# Mutating a minibinder against an AraC/XylS-type domain

The target was an HTH araC/xylS-type domain-containing protein from Actinomycetes.

Target sequence: MVEAMHDNLGDSFTADDMARTAVFSKYHFIRLFRQTTGVTPGRFLAALRIQEAQRLLLATDLSVAEISQRVGYASVGTFSSRFKLRVGLSPSAYREQACSSGTA

Starting binder sequence: SDPEVVRRFSRGVIRVSKISPEEARELKLDIAEILASGASERTMARRFSRLQRKYGLSDRELELIARALPPA

Predicted structure:
């Protein structure tokens, strides 16, 4: 039952309404993600991990194994396979290609 | 597509700009890990609350990041 907002109408400002509103914003985030991206959360995570791996390969001297662990893969083999599938090159080849074609 | 969703998400995180570039990169992964966790919505909401405390984010800032996810 919705009541009009006036000085005399306290239902719209109850502690339950405030608590429910605060919690609702996070549930809204979760639902909005699912409604609007068209990408499963798992695919979204995988894409972010590969993007970060590309940055680390170019910006640091970390090994492929270290980058794999840092971006959240338990196995370097899985990481390398997923990276190659999405990027078209192995992590090592990706780093090497960028060094060869970069500012040299 | 996956790369486009990531770019829009990254722009949303950058707009929240109270945090360092390194923290922004970490925040993106933390959000995605919560969403991909397979946990209940209640559990994910609790994890988002912890995430907000870690990075000093308000509910409004988290909502702004969420709104950056949809295509323009």
């Amino acid at each position: 039952m919705v009541e009009a907002m006036h000085d005399n109408l306290g239902d719209s400002f109850t502690a339950d309404d405030m608590a429910r509103t605060a919690v609702f914003s996070k549930y809204h985030f979760i639902r909005l993600f699912r409604q609007t991206t068209g990408v499963t959360p798992g695919r979204f995570l995988a894409a972010l991990r590969i993007q970060e791996a590309q940055r680390l390969l170019l910006a640091t001297d970390l090994s492929v194994a270290e980058i794999s662990q840092r971006v959240g893969y338990a196995s370097v083999g899985t990481f390398s396979s997923r990276f190659k599938l999405r990027v078209g090159l192995s992590p090592s080849a990706y780093r090497e290609q960028a060094c060869s074609s970069g500012t040299a | 597509s996956d790369p486009e969703v990531v770019r829009r998400f990254s722009r949303g995180v950058i707009r929240v700009s109270k945090i360092s570039p390194e923290e922004a990169r970490e925040l993106k992964l933390d959000i995605a890990e919560i969403l991909a966790s397979g946990a209940s919505e209640r559990t994910m909401a609790r994890r988002f609350s912890r995430l907000q405390r870690k990075y000093g984010l308000s509910d409004r800032e988290l909502e702004l990041i969420a709104r950056a996810l949809p295509p323009a």

All structures and outcomes here were computed predictions, untested by experiment.

## Trial 1: F9W/I31L

In the starting design, the first template, binder F9 on helix 1 lay against target F44 and L48, while binder I31 on helix 2 met target F29. F9W/I31L appeared to impair predicted binding and was dropped. The variant could not be placed reliably on the target, so there were no new contacts to inspect, and neither mutation could be blamed individually.

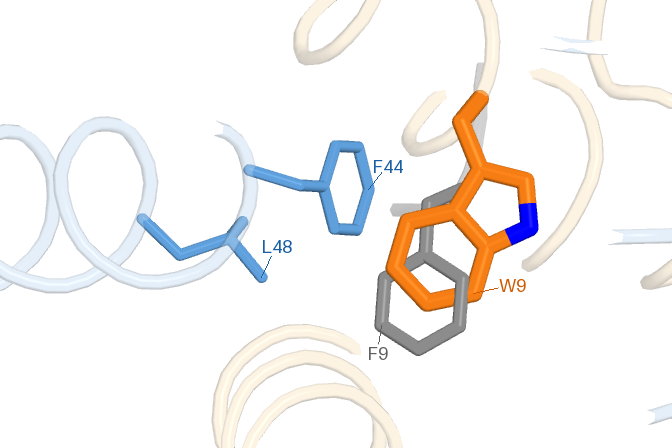
F9W beside target F44 and L48, with the old side chain gray, the new one orange and target residues blue. Here and below, any dashes link polar atoms that lie close in one sampled model; the text follows the consensus of the predictions, so the two can differ.

## Trial 2: A32G

Binder A32, on helix 2, rested against target F44 and L45. The A32G variant was predicted to bind more tightly and became the template. Glycine only grazed target F44, L45 and L48. Elsewhere, binder R25 gained contact with target E52, and binder L35 lost target I30. Removing the methyl group may have let the helix settle more comfortably against this hydrophobic surface.

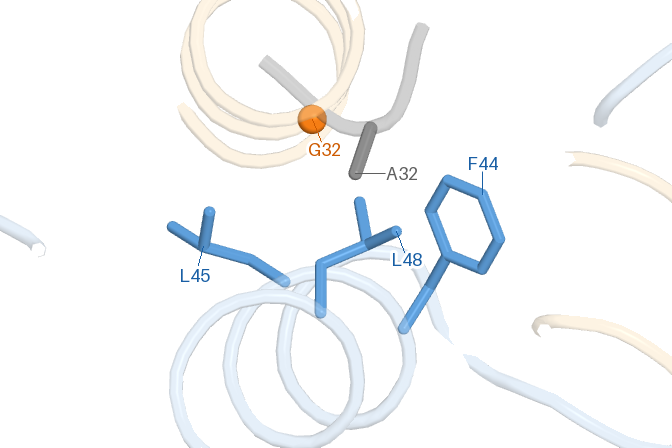
A32G with target F44, L45 and L48.

## Trial 3: L29F

Also on helix 2, binder L29 leaned on target L48 and R49. The thing to know about L29F was that it greatly weakened the predicted interaction, so leucine stayed. Phenylalanine reached the same partners, which left the loss unexplained by contacts alone. A larger, rigid ring may have fitted poorly where a branched aliphatic chain sat easily.

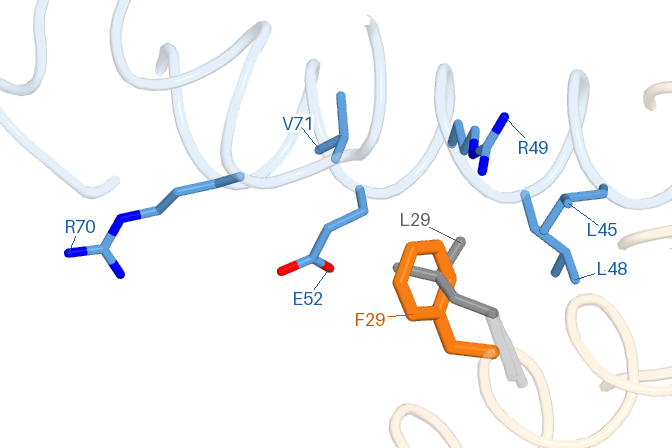
L29F among target L45, L48, R49, E52, R70 and V71.

## Trial 4: E63W

Binder E63, on helix 4, contacted target F24. Per the model, E63W probably impaired recognition of the target severely, and it was discarded. No dependable binding arrangement emerged. The indole may have been too bulky for this spot, although there was no trustworthy structure to show it.

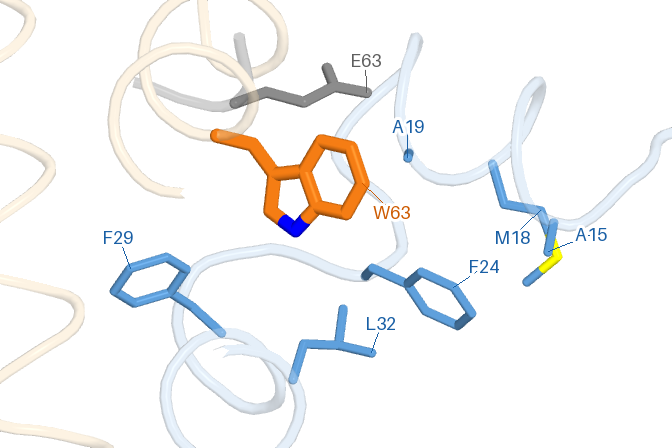
E63W with target A15, M18, A19, F24, F29 and L32.

## Trial 5: D2E/V6I

On helix 1 of the template, D2 only brushed target V39, while binder V6 sat against target F44, A47 and L48. D2E/V6I appeared to improve predicted binding greatly, and both mutations joined A32G in the template.

Binder E2 now lay along target V39 and A47 and formed salt bridges with R43 and R86, as D2 had in the starting design. Binder I6 kept valine's partners, and binder L69 and A72 picked up target T37 and T36, respectively. The longer acid plausibly reached the arginines more easily, and isoleucine may have filled the hydrophobic patch better, but their contributions could not be separated.

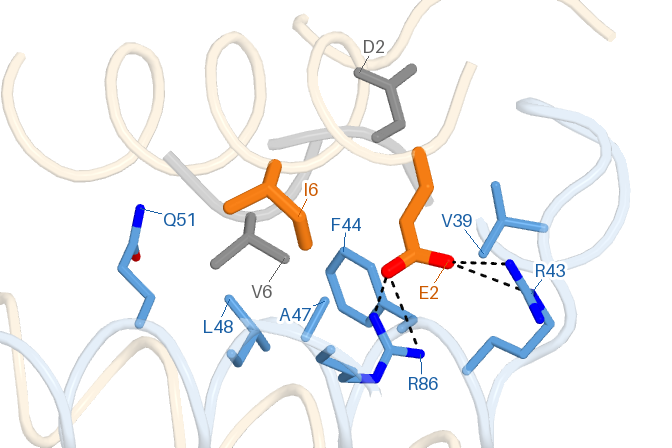
D2E/V6I with target V39, R43, F44, A47, L48 and R86.

## Trial 6: P70R

Binder P70, in the loop after helix 4, made only glancing contact with target T36 and T37. P70R was modelled as a tighter binder and was carried forward. The arginine lay against target L32, while binder L69 gained target F29 and binder A72 lost target T36. No new salt bridge appeared, so the benefit may have come from arginine's long aliphatic stem or from freeing the backbone of proline's constraint.

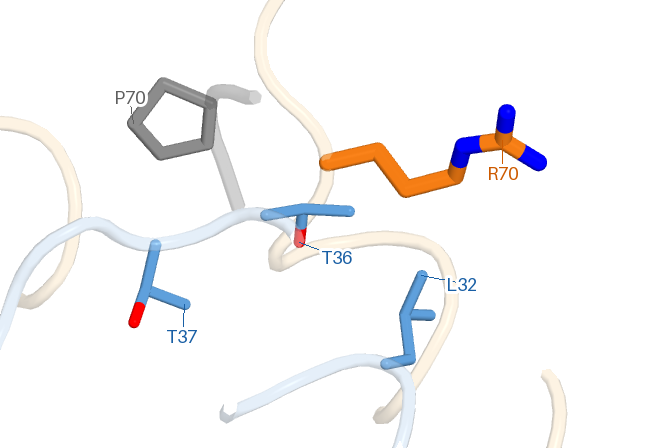
P70R near target L32, T36 and T37.

## Trial 7: I31L

Binder I31, touching target F29 from helix 2, was now mutated alone. The main point about I31L was that it sharply weakened the computed interaction, and isoleucine was retained. Leucine still met target F29, and binder E2, E41 and A45 even added contacts with target R43, I30 and K26, respectively. The contacts therefore did not explain the loss; perhaps the position depended on isoleucine's particular branching.

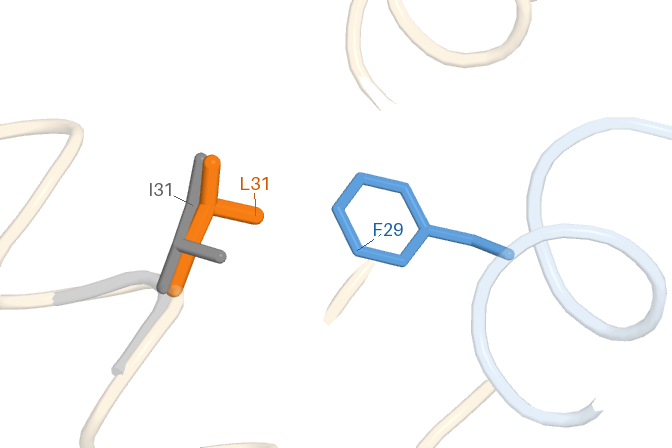
I31L beside target F29.

## Trial 8: F9S

The ring of binder F9 extended from helix 1 onto target F44 and L48. According to the model, F9S probably did severe harm to recognition, so the template stood. Serine held no consistent contact with the target, the binder shifted, and its E2 lost target V39, A47 and the salt bridge to R43. A substantial hydrophobic side chain here seemed to help hold helix 1 in register.

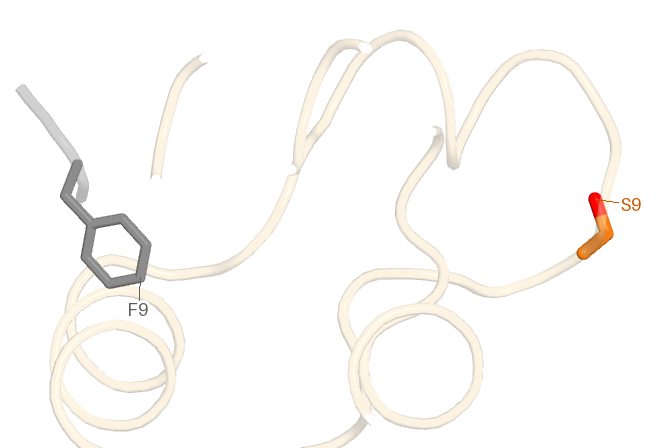
F9S with the old binder laid onto the new pose and no target residue near enough to draw.

## Trial 9: L29I

Binder L29 still contacted target L48 and R49 from helix 2. L29I appeared to have essentially no effect on predicted binding and was not adopted. Isoleucine kept those partners and added target E52. Taken with L29F, this suggested that the site tolerated different branching at the same volume much better than an aromatic ring.

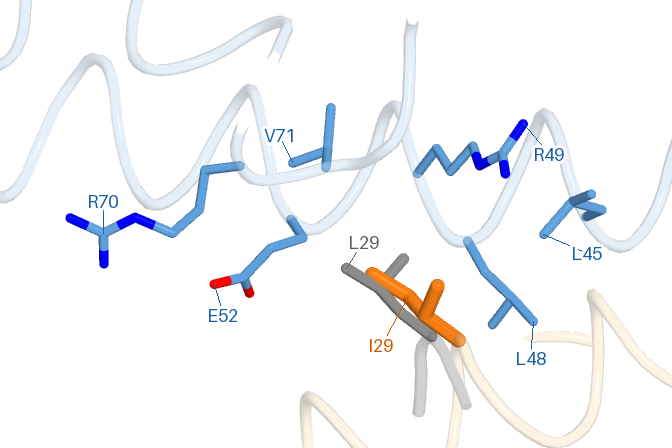
L29I among target L45, L48, R49, E52, R70 and V71.

## Trial 10: R42F

Binder R42, on helix 3, only skimmed target Y27. In predicted affinity R42F was about on par with the template, which was kept. Phenylalanine made similarly marginal contact with the tyrosine, so the position was probably too peripheral for useful aromatic stacking.

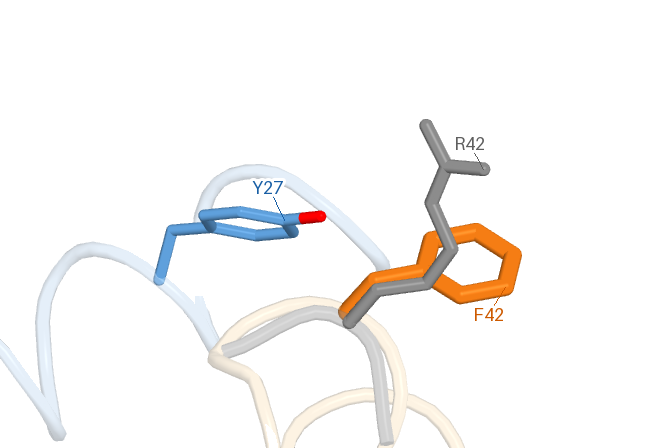
R42F beside target Y27.

## Trial 11: L35K

Binder L35, on helix 2, nestled among target F29, I30, F33 and F44. What mattered about L35K was that it drastically weakened the modelled interaction, and it was rejected. The variant found no convincing position on the target. The likely cause was the cost of burying a charged amine in a hydrophobic cluster with no compensating acid.

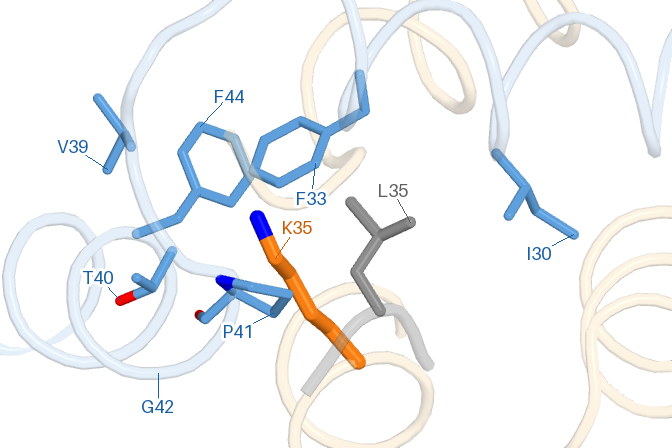
L35K laid onto the earlier design's pose, with nearby target residues including I30, F33, P41 and F44.

## Trial 12: E2Q/E63K

Binder E2 on helix 1 paired with target R43 and R86 and touched V39 and A47, whereas binder E63 on helix 4 now just grazed target H28. Per the model, E2Q/E63K probably impaired recognition, and neither mutation was kept.

Binder Q2 had no stable target contact, K63 only brushed target S25, and binder A45 gained target K26. Losing the salt bridges was the most natural explanation, though the charge reversal at binder position 63 could also have contributed.

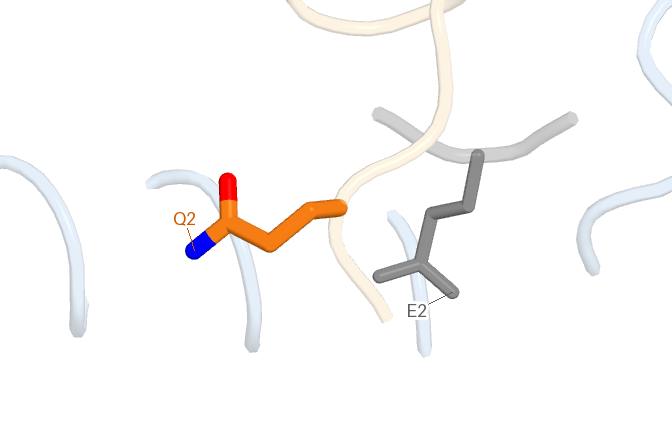
E2Q with the old binder superimposed on the new pose and no target residue within drawing range.

## Trial 13: V5T/A66V

Binder V5 on helix 1 sat against target T37, V39 and F44, and binder A66 on helix 4 faced target F29. V5T/A66V appeared to impair predicted binding heavily and was set aside. Threonine lost target V39, the new valine added target L32, and binder L69 lost target F29. A hydroxyl in a largely nonpolar site, crowding along helix 4, or both could have been responsible.

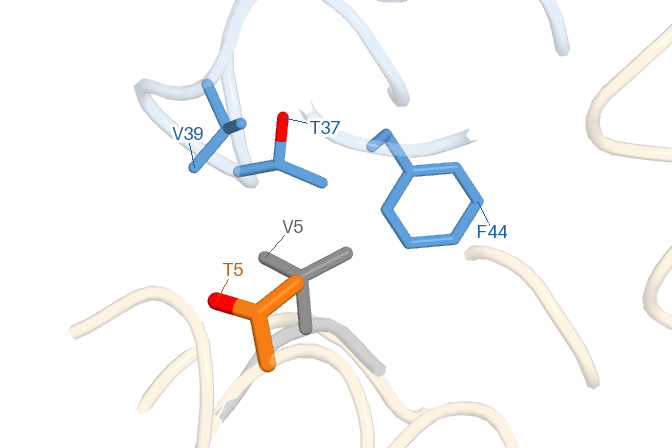
V5T with target T37, V39 and F44.

## Trial 14: Q52M

Binder Q52, on helix 3, hydrogen-bonded to target K26. Q52M was predicted to bind about as tightly as the template, so glutamine remained. Methionine lay against the same lysine without the hydrogen bond, suggesting that polar and nonpolar contacts were worth about the same here.

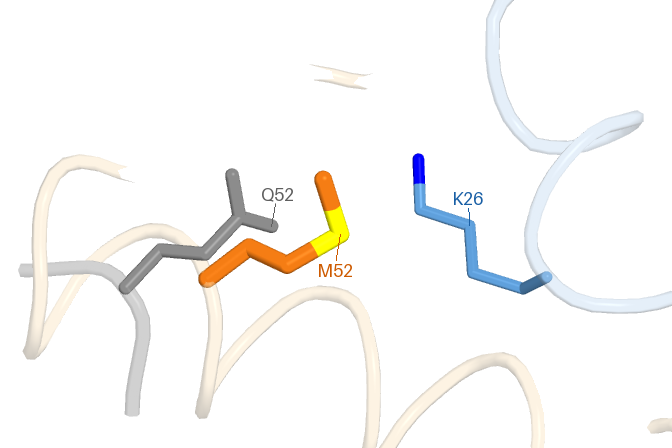
Q52M beside target K26.

## Trial 15: E63L

On helix 4, binder E63 had only its marginal contact with target H28. The thing to know about E63L was that it left the predicted interaction about as strong as before, and the template did not change. Leucine contacted target F24, S25 and H28, while binder E41 and A45 gained target I30 and K26, respectively. These additions brought no evident benefit, but the tolerance of leucine suggested that tryptophan's problem had been size or shape more than loss of charge.

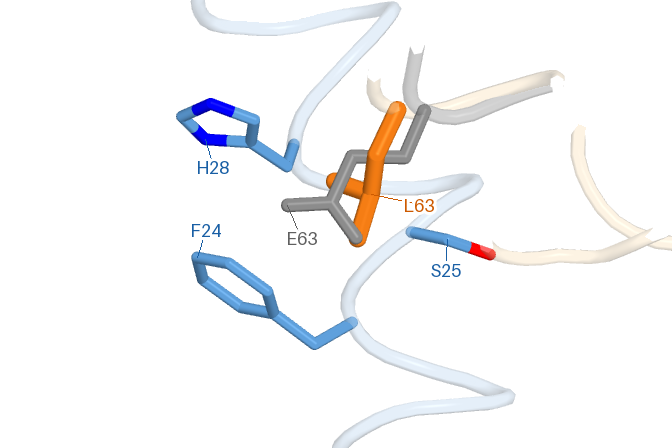
E63L with target F24, S25 and H28.

## Trial 16: F9L/E41D

Binder F9 on helix 1 covered target F44 and L48. Binder E41 on helix 3 rested on target Y27 and R34 and formed salt bridges with R31 and R34. By the model's account, F9L/E41D probably left recognition intact, and it was not carried forward.

Leucine kept only target F44, and aspartate kept target Y27 and the R34 bridge. Binder E22 gained a salt bridge to target R55, and binder E2 and L29 added contacts with target R43 and E52. Binder L35 and L69 lost target F44 and T37, respectively. Both shorter side chains may have preserved enough of the original chemistry, although opposing effects could also have cancelled.

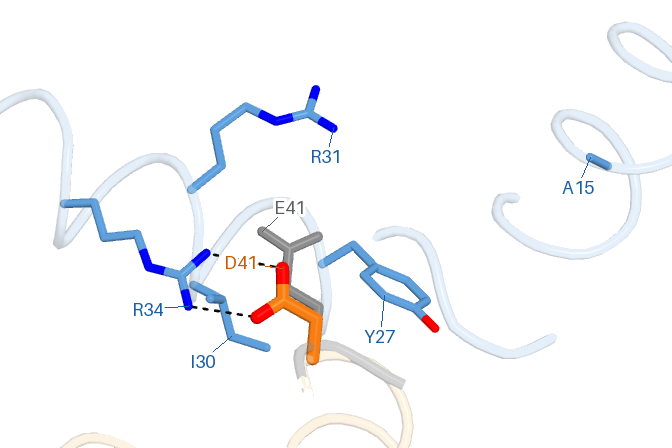
E41D with target A15, Y27, I30, R31 and R34.

## Trial 17: D59E

Binder D59, on helix 4, sat against target S25, hydrogen-bonded to it and formed a salt bridge with target K26. D59E appeared to make little difference to predicted binding, so aspartate stayed. Glutamate kept both polar interactions, which probably explained the tolerance. Elsewhere, binder A45 gained target K26, and binder E41 no longer lay against target R34.

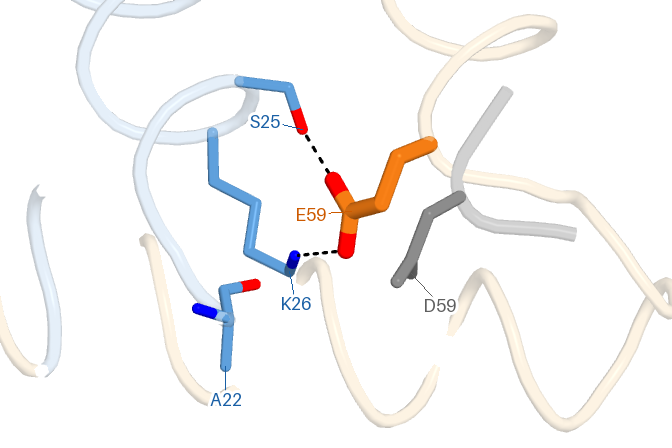
D59E with target A22, S25 and K26.

## The final design

The best design carried D2E/V6I/A32G/P70R. It was predicted to bind far better than the starting design, and its interface was modelled with confidence.

Final binder sequence: SEPEVIRRFSRGVIRVSKISPEEARELKLDIGEILASGASERTMARRFSRLQRKYGLSDRELELIARALRPA

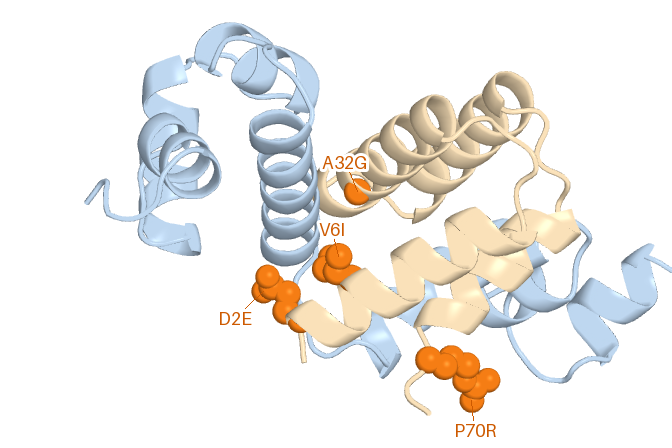
The final complex, with the target pale blue, the binder pale orange and side chains that differ from the start as orange spheres.

## What this target wants from a binder

The predictions favored closely fitted hydrophobic side chains over target F29, I30, F33, F44 and L48. Binder V5, I6, F9, L29, I31 and L35 supplied much of this surface, supported by the unmutated M44, F48, L62, I65 and L69. The preferred binder residues were leucine or isoleucine at 29, isoleucine at 31, glycine at 32 and leucine at 35. Position 9 suited phenylalanine, with leucine tolerated alongside E41D, and position 70 did better with arginine than proline.

Around that core, the favored design set acids against the target's basic residues: binder E2 against target R43 and R86, E33 against target R49, E41 against target R31 and R34, and D59 against target K26. On the binder, R42F, Q52M, D59E and E63L were tolerated without predicted gain.

The predictions argued against lysine at binder position 35, serine at 9, leucine at 31, phenylalanine at 29 and tryptophan at 63, as well as the pairs V5T/A66V and E2Q/E63K. Extra contacts alone were a poor guide, and side-chain shape and well-placed charge seemed to matter more.